Antibody variants against phosphoribosyl-AMP cyclohydrolase

The target is a bacterial phosphoribosyl-AMP cyclohydrolase, an enzyme of histidine biosynthesis. Its sequence is: MDFSLLKFSQDGLIPCIVQDADSGEVLMMAWMNADTLARTLQCGETVFWSRSRQEVWHKGATSGNTQKLVELRYDCDGDTLLARVRPAGPACHTGARSCFFRAFDAPTGS

The binder is an antibody Fv with this starting sequence: VH: QVQLQQWGAGLLKPSETLSLTCAVYGGSFSIYIESWIRQPPGKGLEWIGEIVDPSIITYNPSLKSRVTMSVDTSKNQFSLKVSSVTAADTAVYFCARIYILGKARAVWGKGTTVTVSS VL: QSVLTQPPSASGTPGQRVSISCSGSSSNIRGSTVWWYQQLPGTAPKLLIFRDDDRPSGVPDRFSGSKSGTSASLAISGLRSEDEADYYCAAWDLSTWSRVFGTGTKVTVL

Backbone model:
């Protein structure tokens, strides 16, 4: 793979959207750097960079809720990744399949 | 289909540098890793290193001090150098391209027998 | 160099099922995906199983992979004389940042 096609931020980060490869559902978004992207490709599961903890975050390494990488895409500017995965369990620490389970309220009666 | 052709000197004296090149013909737009693997006579497979990106190359920790790998993207080639060889470096050396996504596929060179004389 | 441990040999008669174990650790088999290679005498290895249990195109469905905890297994059902080969498991090791092969298993068809 040629990482020079990708546009990392000044902090060396790139956002990664995670999508269920079978259903198309967006599961979560997290950040990678070049090192964790390489780890993802080498080990075959999503590995992120935790901005809050400043450390490598192998998704599901403790919980078992890993995300096997099926396909990797980048956007037209090369500044965002789309990882299509087969999840072993919930993407969200709350137990939800997707981290995007909250919505802004619709007006009236919703 | 994708084919790999590898070449380099097969007979070396101790302390010389092993240099092997692997060329890839045909191709795919799929994501791949390129690696060098060796197999001493009568023994199992040993991973030497792999290229994820021209700027990200990882090596077997036990060999790292003597091994250099590189990519020539314009020629679709990748190369291995092993410095200061000894009899322990006698092996068949394989290059491989591994398409790691979708329906994964590994494509191998035919191997180069490298003998380090005593 | 390191190691995923496999039995040195396994055997069966035509039509039998043979299983090959691969023992590792939380930093390799549990922490990444497991690949299996078949090596016929005098040839380069061939990818047989990827991402624990997926088969590349052209690999018969009588070959199957599975993984539980820190161990993986390759099963060959309906054993045939052409299956006589060496078989190697492989995984990425997160603690050493390297790819590791198993010790190899010679399968003999009786």
């Amino acid at each position: 793979m040629d990482f020079s096609l990708l546009k990392f931020s000044q902090d060396g980060l790139i956002p990664c959207i995670v999508q269920d490869a079978d259903s198309g559902e967006v599961l979560m978004m997290a950040w990678m750097n070049a090192d964790t992207l390489a780890r993802t490709l080498q080990c075959g599961e999503t590995v992120f960079w935790s901005r809050s903890r400043q450390e490598v975050w192998h998704k599901g390494a403790t919980s078992g809720n890993t995300q096997k990488l099926v396909e990797l895409r980048y956007d037209c500017d090369g500044d965002t990744l789309l990882a299509r995965v087969r999840p072993a369990g919930p993407a969200c620490h709350t137990g939800a399949r997707s981290c995007f389970f909250r919505a802004f309220d619709a007006p009236t009666g919703s | 289909q994708v084919q790999l052709q590898q070449w380099g000197a097969g007979l070396l004296k101790p302390s010389e540098t092993l240099s092997l090149t692997c060329a890839v013909y045909g191709g795919s737009f799929s994501i791949y890793i390129e690696s060098w693997i060796r197999q001493p006579p009568g023994k199992g497979l040993e991973w030497i290193g792999e290229i994820v990106d021209p700027s990200i190359i990882t090596y077997n920790p036990s060999l790292k001090s003597r091994v250099t790998m590189s990519v020539d993207t314009s020629k679709n080639q990748f190369s291995l150098k092993v410095s200061s060889v000894t009899a322990a470096d006698t092996a068949v050396y394989f290059c491989a391209r591994i398409y790691i996504l979708g329906k994964a596929r590994a494509v191998w060179g035919k191997g180069t027998t490298v003998t380090v004389s005593s | 160099q390191s190691v995923l441990t496999q039995p040195p040999s396994a055997s069966g008669t035509p039509g039998q099922r043979v299983s090959i174990s691969c023992s590792g650790s939380s930093s390799n088999i549990r922490g990444s995906t497991v690949w299996w290679y078949q090596q016929l005498p005098g040839t380069a290895p061939k990818l047989l199983i990827f991402r624990d249990d997926d088969r590349p195109s052209g690999v018969p469905d009588r070959f199957s992979g599975s993984k539980s905890g820190t161990s993986a297994s390759l099963a060959i059902s309906g054993l045939r004389s052409e299956d006589e080969a060496d078989y190697y498991c492989a995984a990425w090791d997160l603690s050493t940042w390297s790819r590791v092969f198993g010790t190899g298993t010679k399968v003999t068809v009786l």

The site covers the target's N-terminal M1 to F3, a helix running through A34 to C43, nearby loops, and strand residues including H58, K68 to L72 and R86. Antibody residues are always marked heavy or light, and unmarked residues belong to the target. Numbering is sequential along each chain and follows no antibody scheme. All structures and effects described here come from computational prediction, and none is measured. Each design is built from and compared with the best one so far, called the parent.

Design 1 replaces T with Q at heavy position 58, in CDR-H2, where the threonine hydrogen bonds to Q42. Carrying this replacement, the modelled complex appears far less stable than the parent. No reliable structure emerges, but glutamine may be too long to make the same bond.

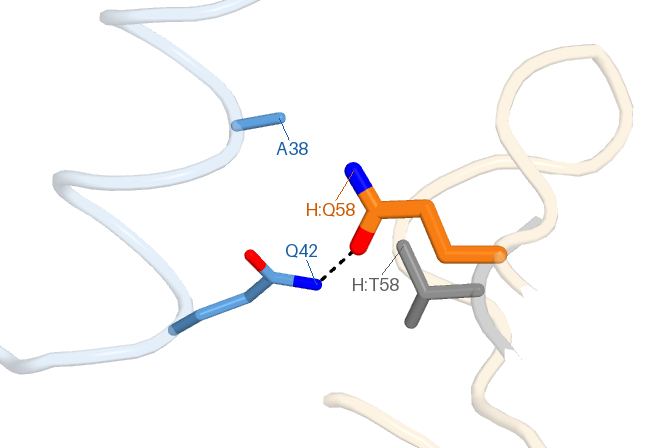
T to Q at heavy position 58 beside target A38 and Q42, with the old side chain gray, the new one orange and target residues blue. Only one of the repeated predictions is pictured each time, with dashes for its possible hydrogen bonds; some don't hold up in repeat predictions, and the text doesn't count them.

Design 2 combines V to M at heavy position 52, L to W at heavy position 101 and W to S at light position 92. The valine makes a backbone hydrogen bond with M1 and sits among F3, A38, L41 and Q42. The leucine lies along L69 to L72, and the tryptophan covers Q42 and C43. One would expect this variant to bind far more weakly than the parent. Its placement is uncertain, and with several hydrophobic contacts altered together, the loss cannot be assigned to any one.

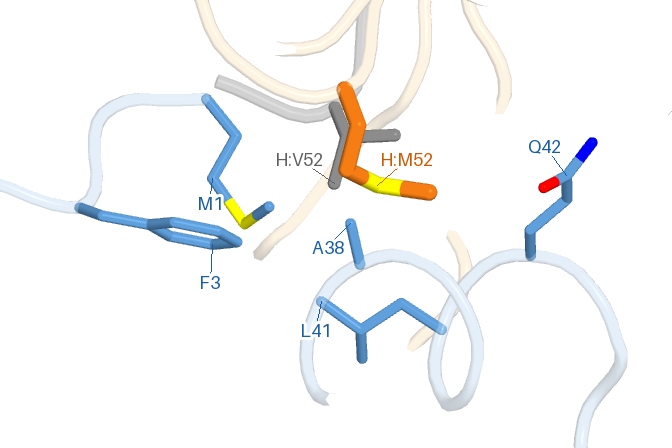
V to M at heavy position 52, with target M1, F3, A38, L41 and Q42.

Design 3 changes L to G at heavy position 101, the CDR-H3 residue lying along L69 to L72. This greatly weakens predicted affinity. The modelled complex is too uncertain to read, but glycine has no side chain to cover the strand and may also loosen the loop.

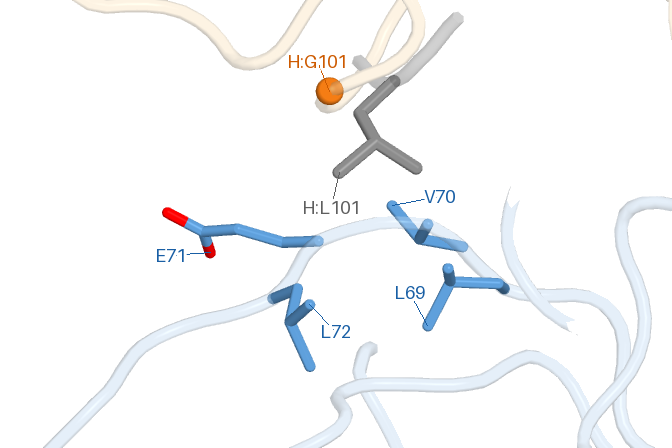
L to G at heavy position 101, overlaid on the parent's pose, with target L69 to L72.

Design 4 changes V to Y at heavy position 52, where the valine nestles between F3 and the target helix. With tyrosine, the computed complex appears far less stable and has no dependable arrangement. The space probably suits a compact side chain, which would also fit the result with methionine in design 2.

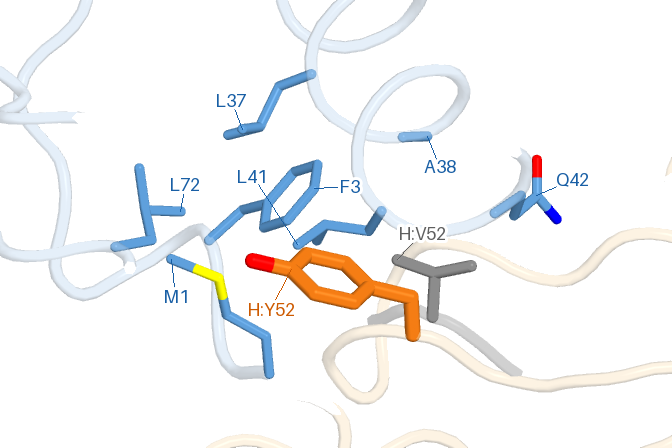
V to Y at heavy position 52, overlaid on the parent's pose, with target residues including F3, A38, L41 and Q42.

Design 5 changes E to H at heavy position 50, another CDR-H2 hydrogen bond partner of Q42. One would expect much weaker binding than the parent's. The new contacts cannot be established, though a rigid ring may fail to reach where the flexible glutamate does.

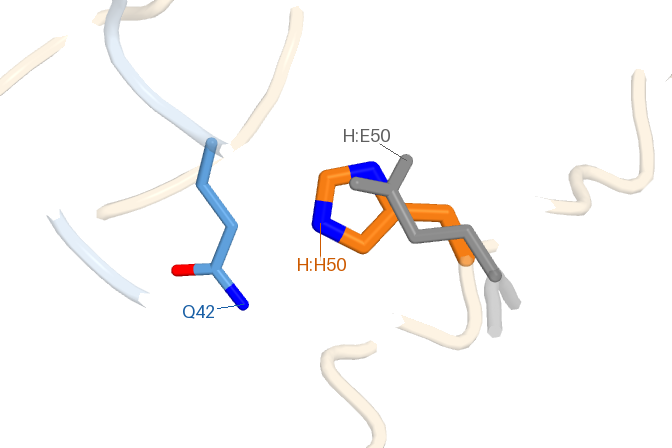
E to H at heavy position 50, with target Q42.

Design 6 changes D to Y at light position 53, in CDR-L2, where the aspartate only grazes K68. Predicted affinity drops sharply, and no trustworthy pose results. So marginal a contact does not explain the size of the loss, although negative charge near the lysine may matter.

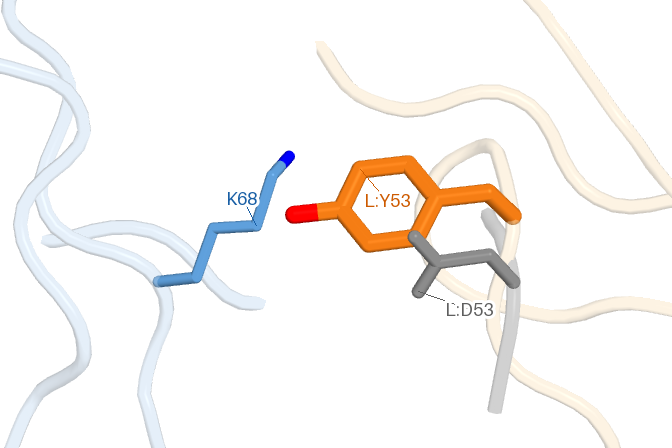
D to Y at light position 53, with target K68.

Design 7 changes L to Y at heavy position 101, against L69 to L72. Carrying tyrosine, the modelled complex appears far less stable, with its geometry unresolved. Since glycine also fares badly, as does the combination containing tryptophan, this strand seems to prefer a medium-sized aliphatic partner.

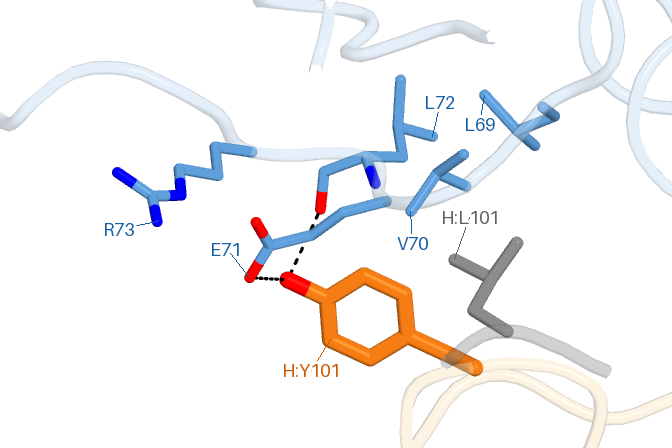
L to Y at heavy position 101, with target L69 to R73.

Design 8 combines I to W at heavy position 33, S to Y at light position 32 and W to D at light position 92. In the parent, the isoleucine touches Q42, the serine touches C43 and the tryptophan touches both. This variant is expected to bind far more weakly. It cannot be placed reliably, and either crowding at the helix end or loss of the tryptophan's broad face could be responsible.

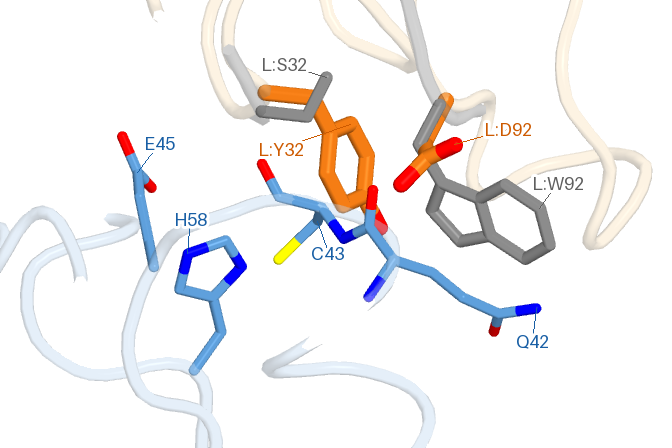
W to D at light position 92 and S to Y at light position 32, overlaid on the parent's pose, with target Q42, C43, E45 and H58.

Design 9 changes W to D at light position 97, in CDR-L3, where the tryptophan rests against D35 and R39. The replacement greatly improves predicted affinity. The aspartate forms a salt bridge with R39, suggesting that this charged patch is better served by an opposite charge than by a large ring. This design succeeds the starting sequence as parent.

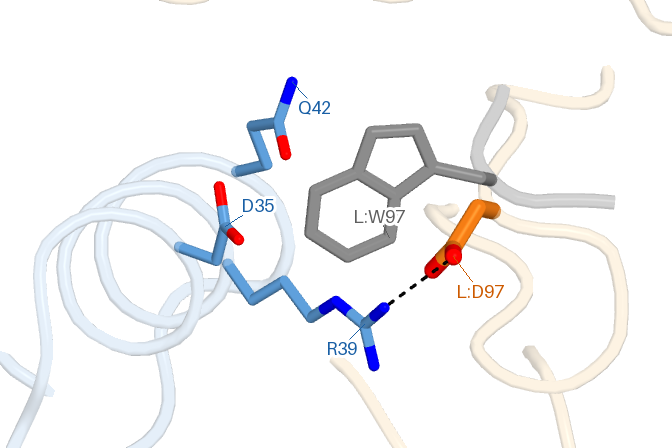
W to D at light position 97, with target D35, R39 and Q42.

Design 10 changes D to E at light position 54, whose aspartate in CDR-L2 forms a salt bridge with R86. With glutamate, the computed complex appears more stable. The bridge persists, while heavy L101 gains packing against V70 and light R51 against K68. The longer side chain may let the charges pair while neighboring loops settle closer. This becomes the parent.

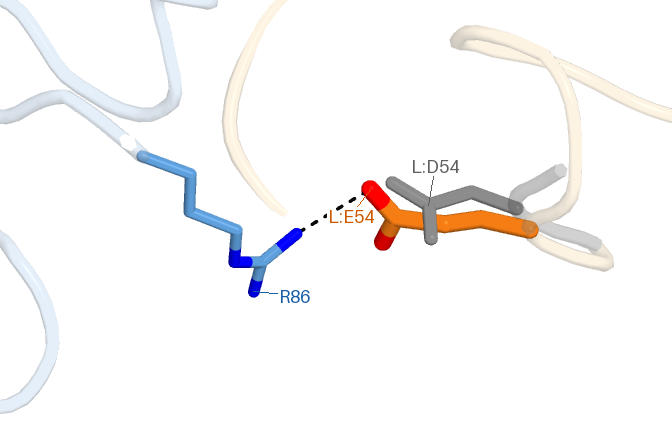
D to E at light position 54, with target R86.

Design 11 combines G to M at heavy position 102, G to T at light position 31 and L to T at light position 94. The glycines make backbone hydrogen bonds with V70 and H58 respectively, and the leucine contacts C43 and H58. One would expect this variant to bind more tightly than the parent. Both backbone bonds remain, heavy M102 now lies against E71, and light T31 meets H58 and A61. Light T94 only brushes H58, and heavy V52 gains contact with L41. Filling space beside the former glycines plausibly helps, though no replacement is tested alone. All three carry forward into the new parent.

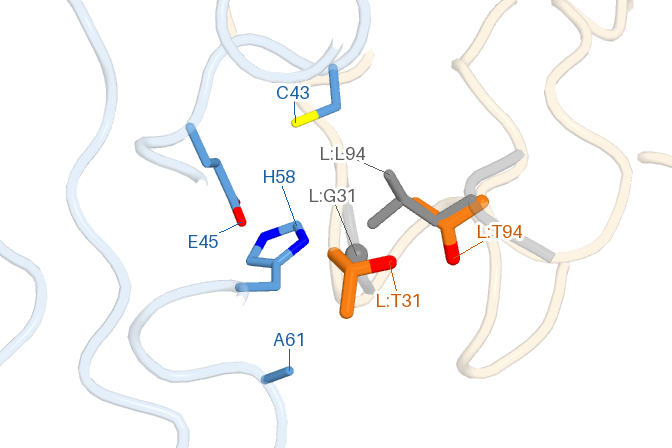
G to T at light position 31 and L to T at light position 94, with target C43, E45, H58 and A61.

Design 12 combines I to Y at heavy position 56, T to R at light position 31 and R to K at light position 51. The isoleucine contacts F3, A34 and A38, the threonine sits on H58 and A61, and the arginine hydrogen bonds to the L69 backbone while lying near the similarly charged R86. Together the replacements greatly weaken predicted affinity. Heavy Y56 bonds to the M1 backbone and touches F3, A38 and Q42, but light R31 merely skims Y74, and light K51 skims S4 to K7. Heavy V52 loses L41, and light T33 loses a hydrogen bond to the C43 backbone. Such different neighbors suggest a displaced light chain, with no single cause identifiable.

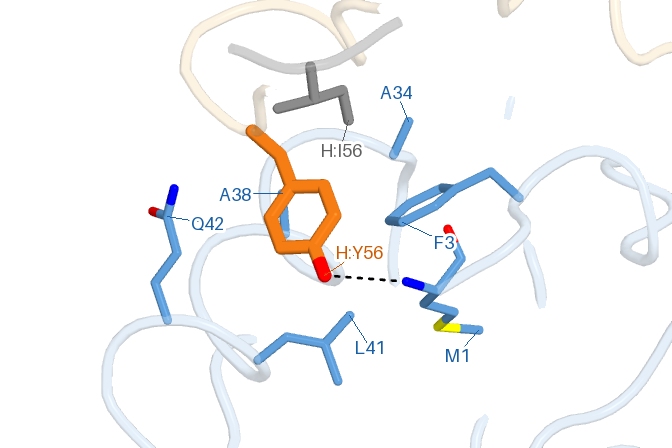
I to Y at heavy position 56, with target M1, F3, A34, A38, L41 and Q42.

Design 13 combines D to S at heavy position 53, R to G at light position 30 and D to E at light position 97. Heavy D53 touches F3 and bonds to its backbone, close to the negative D2. Light R30 bonds to the A61 backbone, and light D97 pairs with R39. The modelled complex appears about as stable as the parent, which is retained. Light E97 keeps the salt bridge and heavy S53 still touches F3, but both hydrogen bonds disappear, as does the contact of heavy V52 with F3. Relief of repulsion near D2 may offset these losses.

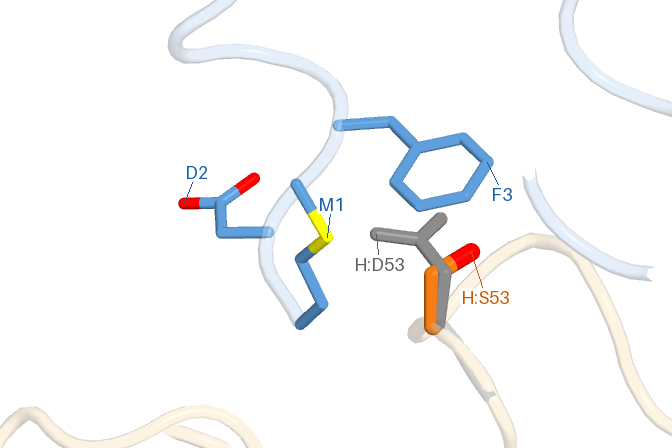
D to S at heavy position 53, with target M1, D2 and F3.

Design 14 changes I to V at heavy position 31, in CDR-H1, where the isoleucine touches M1 and L72. One would expect it to bind about as tightly as the parent, which stays in place. Valine keeps M1 but not L72, and light R30 gains a hydrogen bond to the T62 backbone. The lost contact seems either minor or compensated.

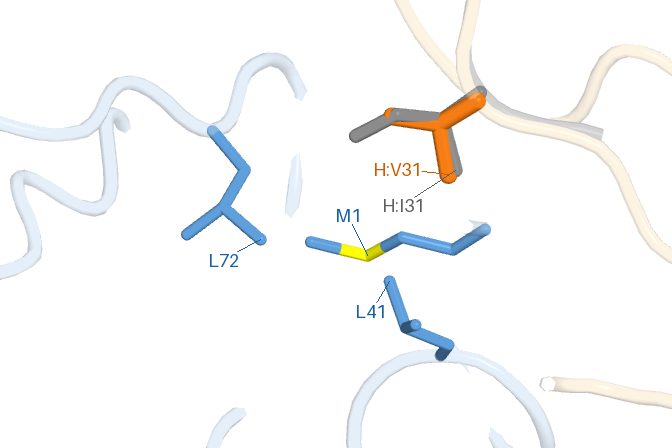
I to V at heavy position 31, with target M1, L41 and L72.

Design 15 changes R to I at light position 30, the CDR-L1 residue bonded to the A61 backbone. Predicted affinity is essentially unchanged, and the replacement is not kept. Isoleucine makes only glancing contact with E45, A61 and T66, and light T31 loses its backbone bond to H58. As design 13 also suggests, the arginine's bond probably contributes little.

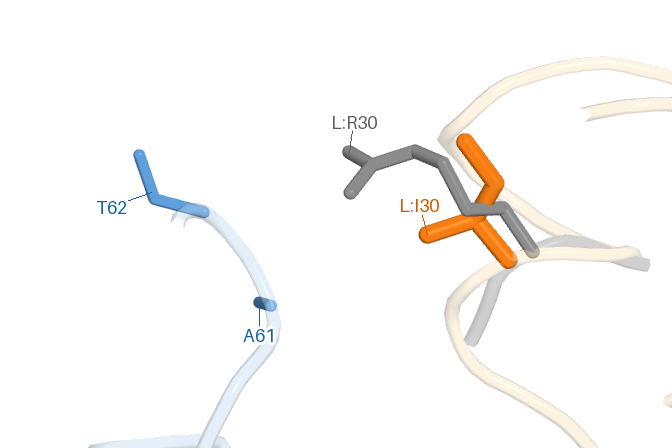
R to I at light position 30, with target A61 and T62.

Design 16 changes W to I at light position 92, the CDR-L3 residue covering Q42 and C43. Carrying isoleucine, the computed complex appears far less stable. The new residue touches the same pair, light T33 gains contacts with C43 and E45, and light R51 bonds to the G44 backbone. However, heavy L101 loses L72, and heavy M102 loses both its V70 bond and its E71 contact. The large ring may hold the antibody at an angle that seats CDR-H3 on the strand, consistent with the combinations containing serine or aspartate here.

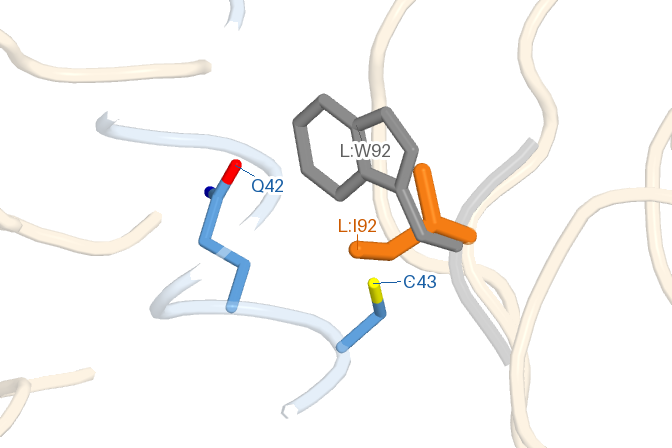
W to I at light position 92, with the parent overlaid on the new pose beside target Q42 and C43.

The best overall is design 11, predicted to bind far better than the start. It carries heavy M102 and light T31, E54, T94 and D97, and its sequence is: VH: QVQLQQWGAGLLKPSETLSLTCAVYGGSFSIYIESWIRQPPGKGLEWIGEIVDPSIITYNPSLKSRVTMSVDTSKNQFSLKVSSVTAADTAVYFCARIYILMKARAVWGKGTTVTVSS VL: QSVLTQPPSASGTPGQRVSISCSGSSSNIRTSTVWWYQQLPGTAPKLLIFRDDERPSGVPDRFSGSKSGTSASLAISGLRSEDEADYYCAAWDTSTDSRVFGTGTKVTVL

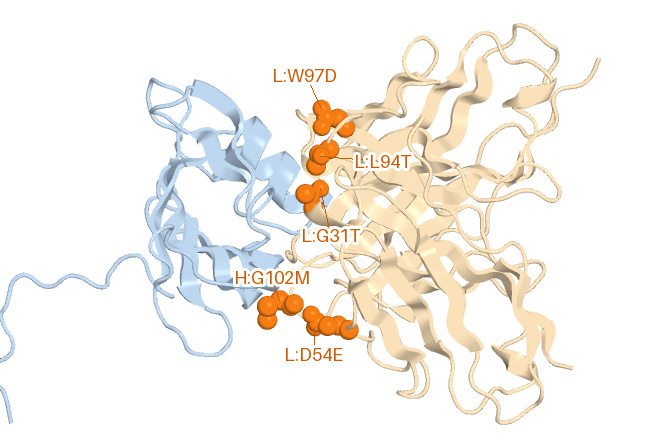
The whole final complex, with the target pale blue, the binder pale orange and side chains that differ from the start as orange spheres.

For this target, the predictions favor a closely fitted hydrophobic center: compact heavy V52 between F3 and the helix, aliphatic heavy L101 along L69 to L72, and broad light W92 over Q42 and C43. Near Q42 they favor keeping heavy T58 and E50, although only the threonine's hydrogen bond appears in the final model. The target's basic residues call for acidic partners, with light D97 facing R39, light E54 facing R86, and light D52 and D53 near K68. Heavy M102 with light T31 and T94 is favored as a set, while heavy position 31 and light position 30 tolerate the replacements tried. The changes to avoid are aromatic bulk at heavy positions 52 and 101 or light position 53, glycine at heavy position 101, and a smaller side chain at light position 92.